The target was a CinA C-terminal domain-containing protein.

Target sequence: MTPGPDAVEVVRLLRERGETIATAESLTGGLLCAALVDVPGASDVVVGGLVAYATQVKTDVLGVDPDLVTVRGTVDPDVAVAMAASVHHLLGSDWGVSTTGVAGPGPSEGKSAGTVHVGIDGPGSREVSVPLALSGDRDEVRAATVAAALSHLVARLDPESRESHPSPSR

Starting minibinder sequence: MLSERARKIVDKIVKRVIEKRGEEEPEVEYLPADEEYGPYKDGDFMLLILIFPNKKIPVKIYVSLR

Predicted complex (target, then binder):
């Protein structure tokens, strides 16, 4: 596949910053890591990725609280954040990005297909979860998740990111 | 044969699992990167499969060899 423009931009920005990234993927099954790796020069910035498809990998390897998973399931914003924070620590990168959600067909954990959370964690302890409500079949949900994760990574890596420029003085 | 980077990653993962569960170290298999997931070039990435005793599910990790 030809790399998308956001994947190219993520790799470019990471190279400019001298920083690295790792992925922890559930519903996307490695597609996010592959989208980054498809970019020429990605091996300088992508440390690797962990496929945390099984719940046990999320709890036992990535350190997601088992009680949280029992109460709320794996499709959860705190789970996404925990996956992102853990993976960059374990793989030795500056940034972690995670995906967890319901690709379909049909619901899982009482949540409809297209319910997705993307976790991002990086320098400065600014962890975030991005909730997504996606349409389409399984392949479309997985692809849209990858696209959303890359778009949000671009926003967080750009030092002039699109947050409001100086707050109005008031 | 594991690269130095892959060995460090395995050691960190094993340490975390032991801290969480107090279980024996996993068996590690080294495989070429899985082409099913796209453009993993020979020599740039490898796939680690960690098999823990008494666990049903192995851990799959793609690691840069750089």
């Amino acid at each position: 596949m030809t790399p998308g423009p956001d994947a190219v931009e993520v790799v470019r920005l990471l190279r400019e910053r001298g920083e690295t990234i790792a992925t922890a993927e559930s519903l996307t099954g490695g597609l996010l890591c592959a989208a980054l790796v498809d970019v020429p020069g990605a091996s300088d910035v992508v440390v690797g990725g962990l496929v945390a498809y099984a719940t046990q990998v999320k709890t036992d390897v990535l350190g997601v609280d088992p009680d949280l998973v029992t109460v709320r399931g794996t499709v959860d914003p705190d789970v996404a954040v925990a996956m992102a924070a853990s993976v960059h620590h374990l793989l030795g990168s500056d940034w972690g990005v995670s995906t967890t959600g319901v690709a379909g067909p049909g619901p899982s954990e009482g949540k409809s297909a297209g319910t997705v959370h993307v976790g991002i964690d990086g320098p400065g302890s600014r962890e975030v979860s991005v909730p997504l409500a996606l349409s389409g079949d399984r392949d479309e949900v997985r692809a849209a998740t990858v696209a959303a994760a890359l778009s949000h990574l671009v926003a967080r890596l750009d030092p002039e990111s699109r947050e409001s420029h100086p707050s109005p003085s008031r | 044969m594991l690269s130095e980077r892959a060995r460090k990653i395995v050691d960190k993962i094993v340490k975390r699992v032991i801290e969480k569960r107090g279980e024996e170290e996993p068996e590690v298999e080294y495989l070429p990167a899985d082409e099913e997931y796209g453009p993993y070039k020979d020599g740039d990435f490898m796939l680690l499969i960690l098999i823990f005793p008494n666990k049903k599910i192995p851990v799959k990790i793609y690691v840069s060899l750089r």

All structures and binding outcomes described here were computed, and none was measured.

The first mutant carried p.Val17Asn in the binder's first helix, where valine had rested against target Val61. Once the edit was introduced, the predicted interaction weakened, and the starting design remained the baseline. The mutant could not be placed reliably on the target. A polar amide was probably a poor substitute at this hydrophobic contact.

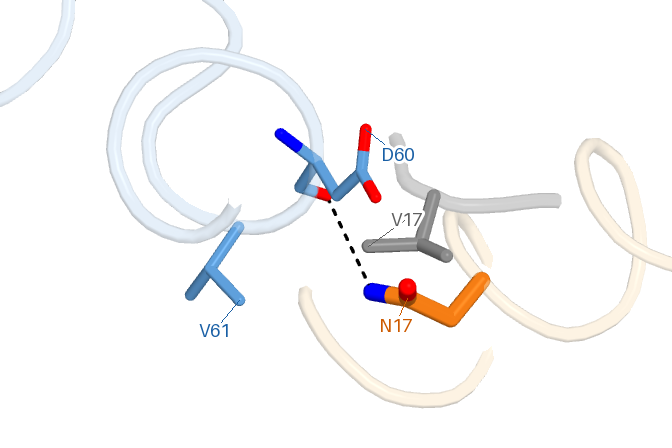
The p.Val17Asn edit beside target Asp60 and Val61, with the old side chain gray, the new one orange and target residues blue. In every panel, a dashed line is a polar contact in that particular model; some don't hold up in repeat predictions, and the text doesn't count them.

The next mutant combined p.Lys12Arg and p.Lys60Pro. Helical Lys12 had touched target Leu90, while Lys60, in the third strand, had paired backbone to backbone with target Val51. The prediction flagged an affinity gain, and both edits entered the baseline. Arg12 added hydrogen bonds to the backbone of target His89 and Leu90; Pro60 kept the pairing and also nestled against Val51. Arginine's versatile hydrogen bonding or proline's rigid ring could have helped, but neither edit was isolated.

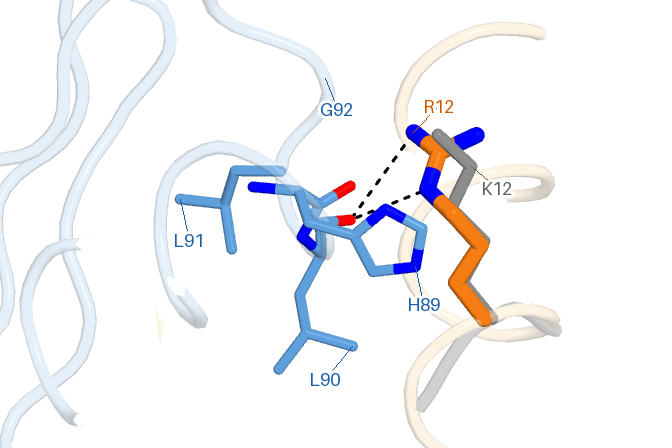
The p.Lys12Arg edit near target His89, Leu90, Leu91 and Gly92.

The edit p.Arg21Met replaced a helical arginine that had formed a salt bridge with target Asp60. Relative to the baseline, it weakened the modelled association and was dropped. Methionine still reached Asp60, but its neutral side chain offered the carboxylate no countercharge, which likely explained the loss.

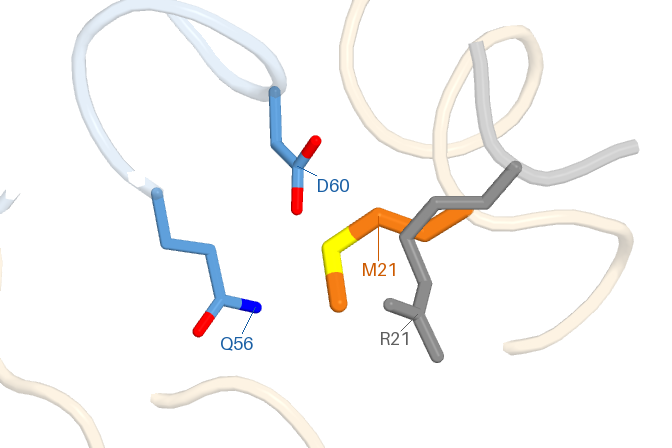
The p.Arg21Met edit with target Gln56 and Asp60.

Another mutant paired p.Lys55Glu with p.Ile61Leu. Loop residue Lys55 had hydrogen-bonded to target Gln56, and strand residue Ile61 had grazed target Gly49. With these edits, the binder was expected to bind more avidly, and both were kept. Glu55 retained the bond to Gln56, while Leu61 brushed target Gly49 and Leu50. These modest changes in contact did not readily explain the gain.

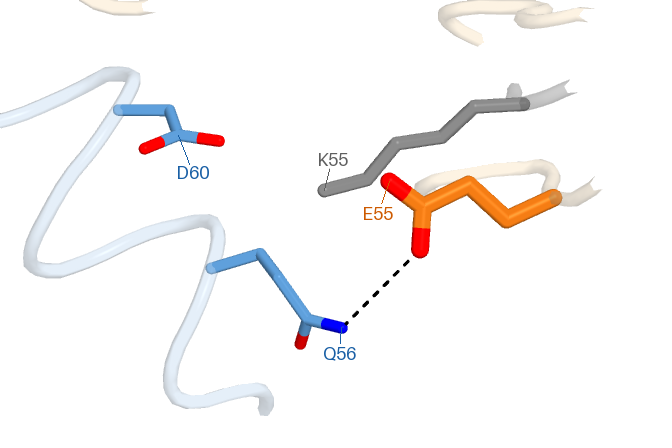
The p.Lys55Glu edit beside target Gln56 and Asp60.

The edit p.Arg21Tyr put an aromatic residue in place of the arginine paired with target Asp60. It seemed to diminish predicted affinity sharply and was rejected. Tyrosine hydrogen-bonded to target Gln56 and Asp60, but the salt bridge was gone. Together with the methionine result, this suggested that neither packing nor neutral hydrogen bonds could replace the positive charge.

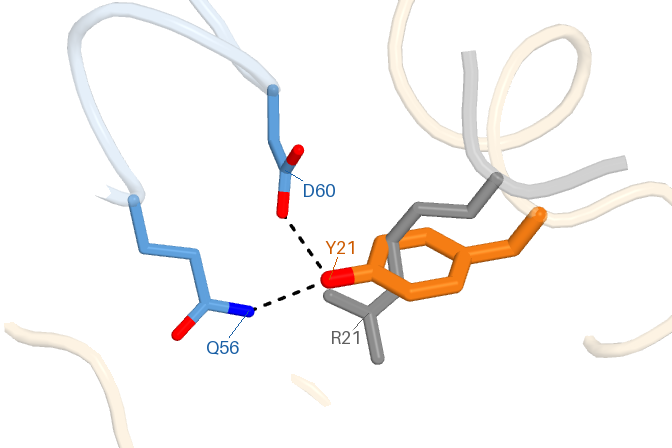
The p.Arg21Tyr edit near target Gln56 and Asp60.

The reversion p.Leu61Ile changed the strand residue lying lightly against target Gly49 and Leu50. With it applied, computed binding was essentially maintained, and leucine stayed in the baseline. Isoleucine settled against Leu50, so either aliphatic isomer appeared acceptable. By inference, p.Lys55Glu had supplied most of the earlier pair's gain.

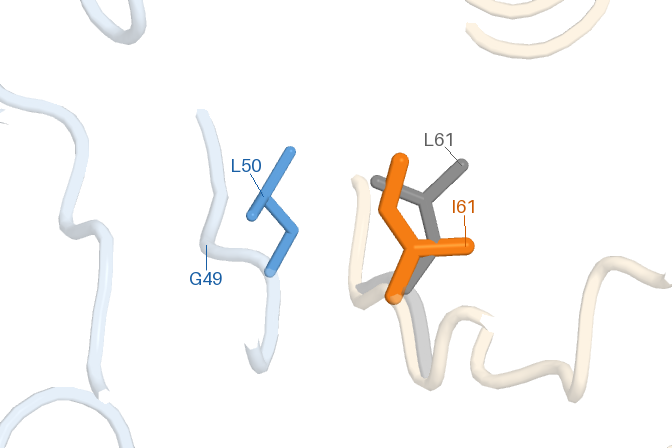
The p.Leu61Ile edit alongside target Gly49 and Leu50.

A C-terminal mutant combined p.Val63Ile, p.Ser64Pro and p.Arg66Phe. Val63 had skimmed target Val47 and Gly48, Ser64 had paired with the backbone of Val47, and Arg66 had touched target Ser43. Once these edits were made, the modelled interaction weakened, and none was retained. Ile63 remained peripheral, Pro64 lost the pairing, and Phe66 found no lasting partner. Proline's lack of an amide hydrogen plausibly frayed the strand pairing, although removing the arginine could also have mattered.

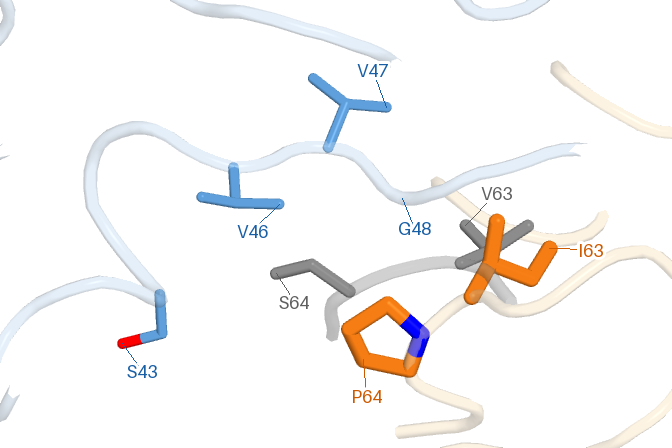
The p.Ser64Pro and p.Val63Ile edits with target Ser43, Val46, Val47 and Gly48.

The edits p.Arg12Tyr, p.Arg21Met and p.Ser64Thr altered the residues bonded to target Leu90, Asp60 and Val47, respectively. The prediction flagged a large affinity loss, leaving the baseline unchanged. No dependable binding arrangement emerged. Methionine at position 21 had already been unfavorable alone, and one or both accompanying edits apparently deepened the loss.

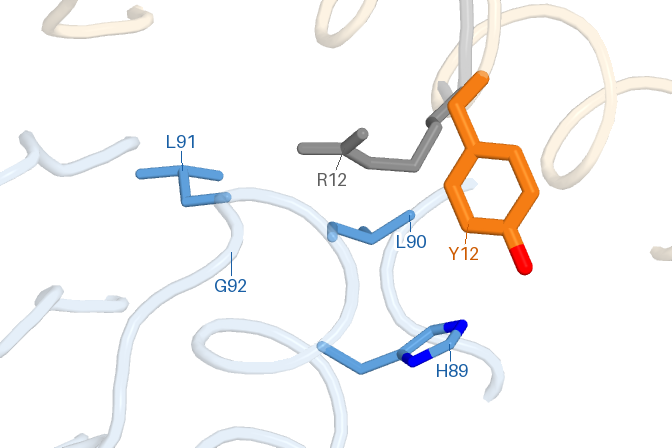
The p.Arg12Tyr edit, overlaid on the baseline pose, near target His89 to Gly92.

The following mutant joined p.Arg21Tyr to p.Leu61Ile. Arg21 had bridged to target Asp60, and Leu61 had grazed target Gly49 and Leu50. Relative to the baseline, the pair greatly weakened the predicted association and was discarded. Tyr21 hydrogen-bonded to Asp60, and Ile61 leaned on Leu50. Given how each edit had behaved alone, the missing salt bridge was the likely cause.

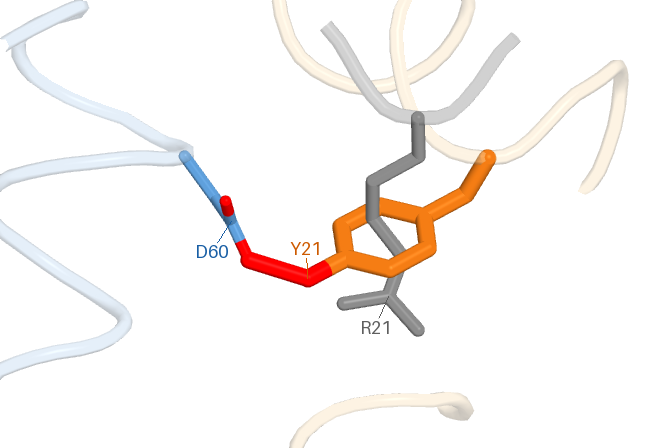
The p.Arg21Tyr edit beside target Asp60.

The edit p.Tyr40Val changed a loop residue that had covered target Cys33 and Ala34 and hydrogen-bonded to the backbone of target Gly30. With valine, the binder was predicted to bind more avidly, and this mutant became the baseline. Val40 gave up the hydrogen bond but touched target Cys33, Ala34 and Val37, while binder Pro39, Asp42 and Asp44 gained contacts. A compact nonpolar side chain probably let the loop sit more snugly on the target helix.

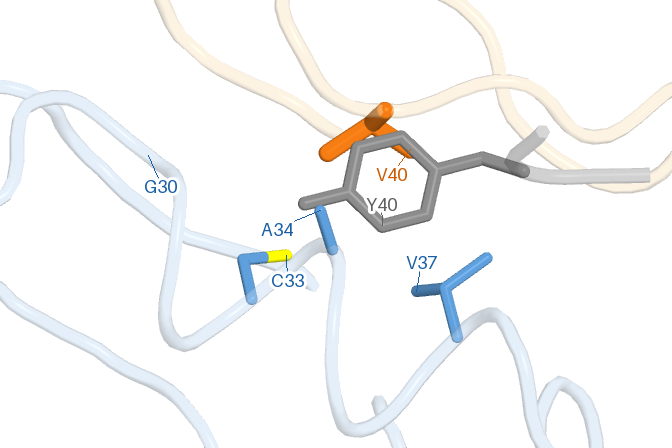
The p.Tyr40Val edit near target Gly30, Cys33, Ala34 and Val37, with the old binder overlaid on the new pose.

Next came p.Pro60Leu with p.Arg66His. Pro60 had paired with target Val51, and Arg66 in this baseline had touched target Ser43 and formed a salt bridge with target Asp44. The edits seemed to diminish computed affinity severely and were not kept. Leu60 preserved the contacts with Val51, whereas His66 made no stable contact. The lost charge pair was a plausible cause, though proline's rigidity could also have been missed.

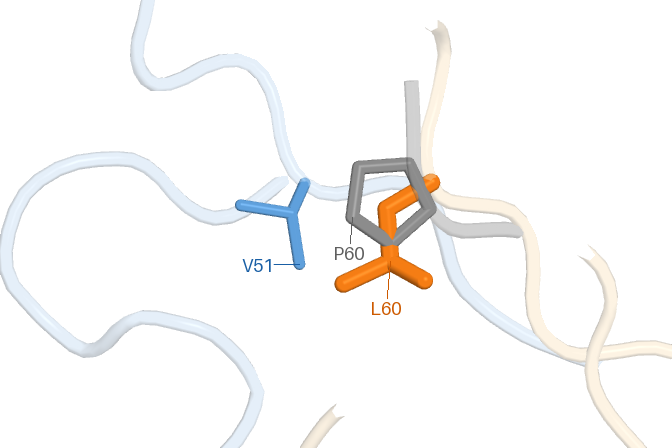
The p.Pro60Leu edit beside target Val51.

The edits p.Tyr62Leu and p.Val63Thr fell side by side in the third strand. Tyr62 had paired with the backbone of target Gly49, and Val63 had brushed target Val47 and Gly48. With both applied, predicted binding was greatly reduced, and the baseline stood. Leu62 kept the pairing and reached target Cys33, and Thr63 hydrogen-bonded to the backbone of Val47. However, binder Lys20 and Arg21 lost their packing against target Asp60, suggesting an unfavorable shift that could not be assigned to either edit.

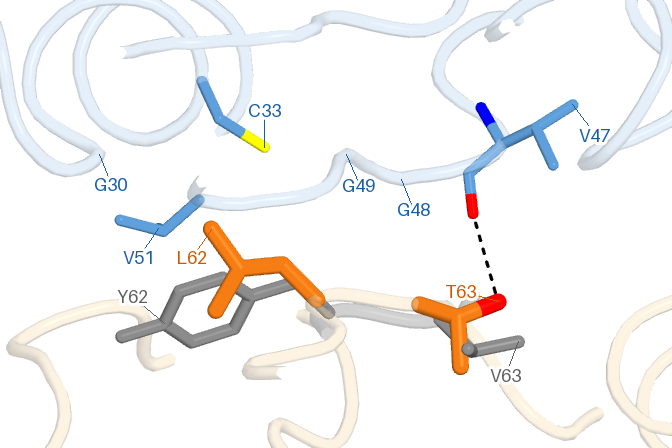
The p.Tyr62Leu and p.Val63Thr edits among target Cys33, Val47, Gly48 and Gly49.

A further mutant carried p.Ile9Trp, p.Arg12Phe and p.Leu61Ser. Ile9 had touched target Leu91, Arg12 had bonded to target Leu90, and Leu61 had by then settled against target Leu50 and Leu91. Once these edits were introduced, the predicted interaction weakened drastically, and all were rejected. No trustworthy bound structure was obtained. Crowding by tryptophan, loss of arginine's hydrogen bonding and a polar serine facing leucines were all possible causes.

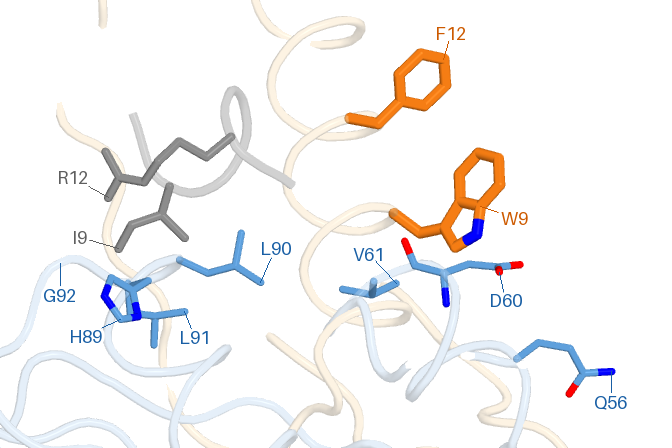
The p.Arg12Phe and p.Ile9Trp edits, overlaid on the baseline pose, with target residues including His89, Leu90 and Leu91.

The edit p.Ser64Asn replaced a serine bonded to the backbone of target Ser43 and Val47. The prediction flagged an affinity loss, so the baseline kept serine. Asparagine preserved those bonds and also reached the backbone of target Val46, but binder Asp42 and Asp44 lost contact with target Val37 and Ser43, respectively. In this background, the longer side chain may have gained locally at the loop's expense.

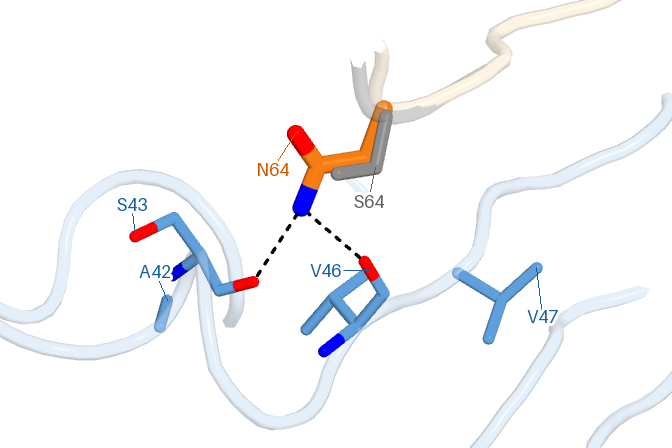
The p.Ser64Asn edit with target Ala42, Ser43, Val46 and Val47.

The edit p.Ser64Asn then appeared with p.Ile13Val and p.Val63Leu. Ser64 had bonded to target Ser43 and Val47, helical Ile13 had touched target Leu90, and Val63 had skimmed target Val47 and Gly48. Relative to the baseline, the combination strengthened the modelled association, and all three edits were adopted. Val13 and Leu63 kept their predecessors' contacts, and Asn64 again reached target Val46. This time the loop contacts survived, and binder Arg66 gained a hydrogen bond to Ser43. One or both aliphatic edits perhaps helped accommodate asparagine, or simply outweighed its cost.

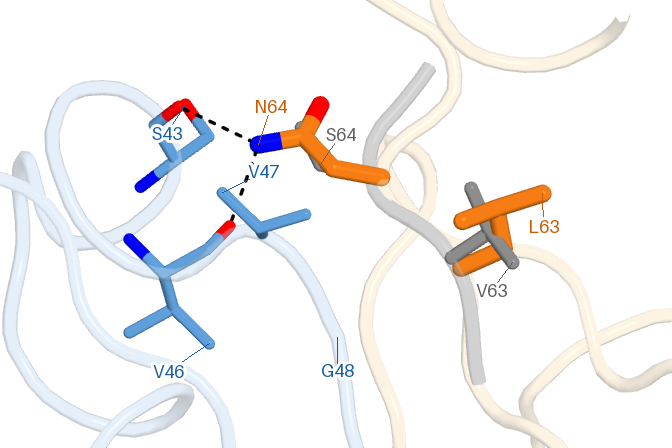
The p.Ser64Asn and p.Val63Leu edits near target Ser43, Val46, Val47 and Gly48.

Another mutant combined p.Ile18Arg and p.Arg66Lys. Helical Ile18 had made no persistent target contact, whereas Arg66 had engaged target Ser43 and Asp44. With these edits, the binder was expected to bind less avidly, and neither was kept. Arg18 also found no partner. Lys66 retained the salt bridge and the bond to the Ser43 side chain, but not the bond to its backbone. Arginine's broader hydrogen-bonding group may have suited position 66 better, although an effect of Arg18 on the binder's fold could not be excluded.

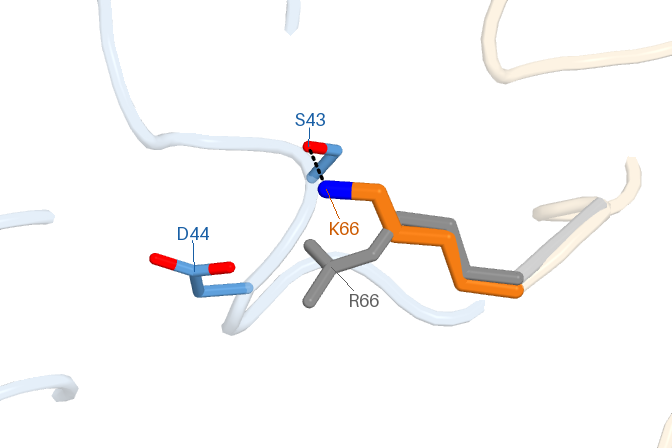
The p.Arg66Lys edit beside target Ser43 and Asp44.

The best design carried p.Lys12Arg, p.Ile13Val, p.Tyr40Val, p.Lys55Glu, p.Lys60Pro, p.Ile61Leu, p.Val63Leu and p.Ser64Asn. Its interface was modelled with confidence, and its predicted binding far exceeded that of the starting design.

Final sequence: MLSERARKIVDRVVKRVIEKRGEEEPEVEYLPADEEYGPVKDGDFMLLILIFPNEKIPVPLYLNLR

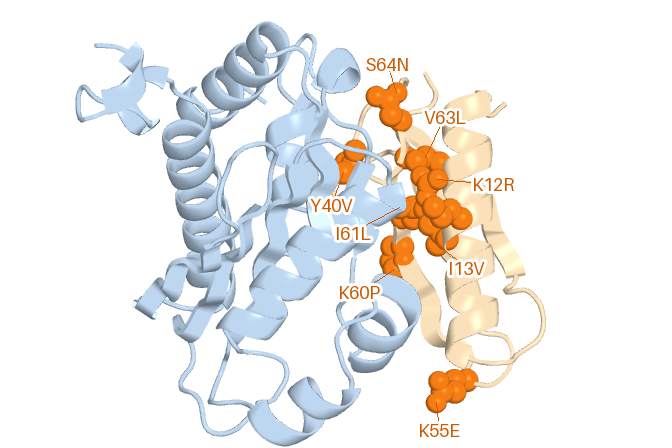
The final complex, with the target pale blue, the binder pale orange and the changed side chains as orange spheres.

Overall, the predictions favored a binder strand paired through positions 60, 62 and 64 with the backbone of target Val51, Gly49 and Val47. Nonpolar side chains flanked it: binder positions 9, 13, 59 and 61 covered the patch around target Leu50, Val61, Leu90 and Leu91, while a compact Val40 and its neighbor Phe45 met the surface around target Val37. Arginines secured the edges, most clearly at position 21 opposite target Asp60, with evidence only from combined edits for position 12 at target Leu90 and position 66 at target Ser43 and Asp44. Glutamate also appeared preferable to lysine at binder position 55.

The predictions disfavored neutral replacements at binder position 21 and a polar amide at 17, as well as combinations that put proline at 64, serine at 61 or aromatic rings at 9 and 12, or that removed Tyr62 or Arg66. Extra hydrogen bonds were no guarantee of a predicted gain, and asparagine at 64 was favored only alongside other edits, with the loop contacts intact.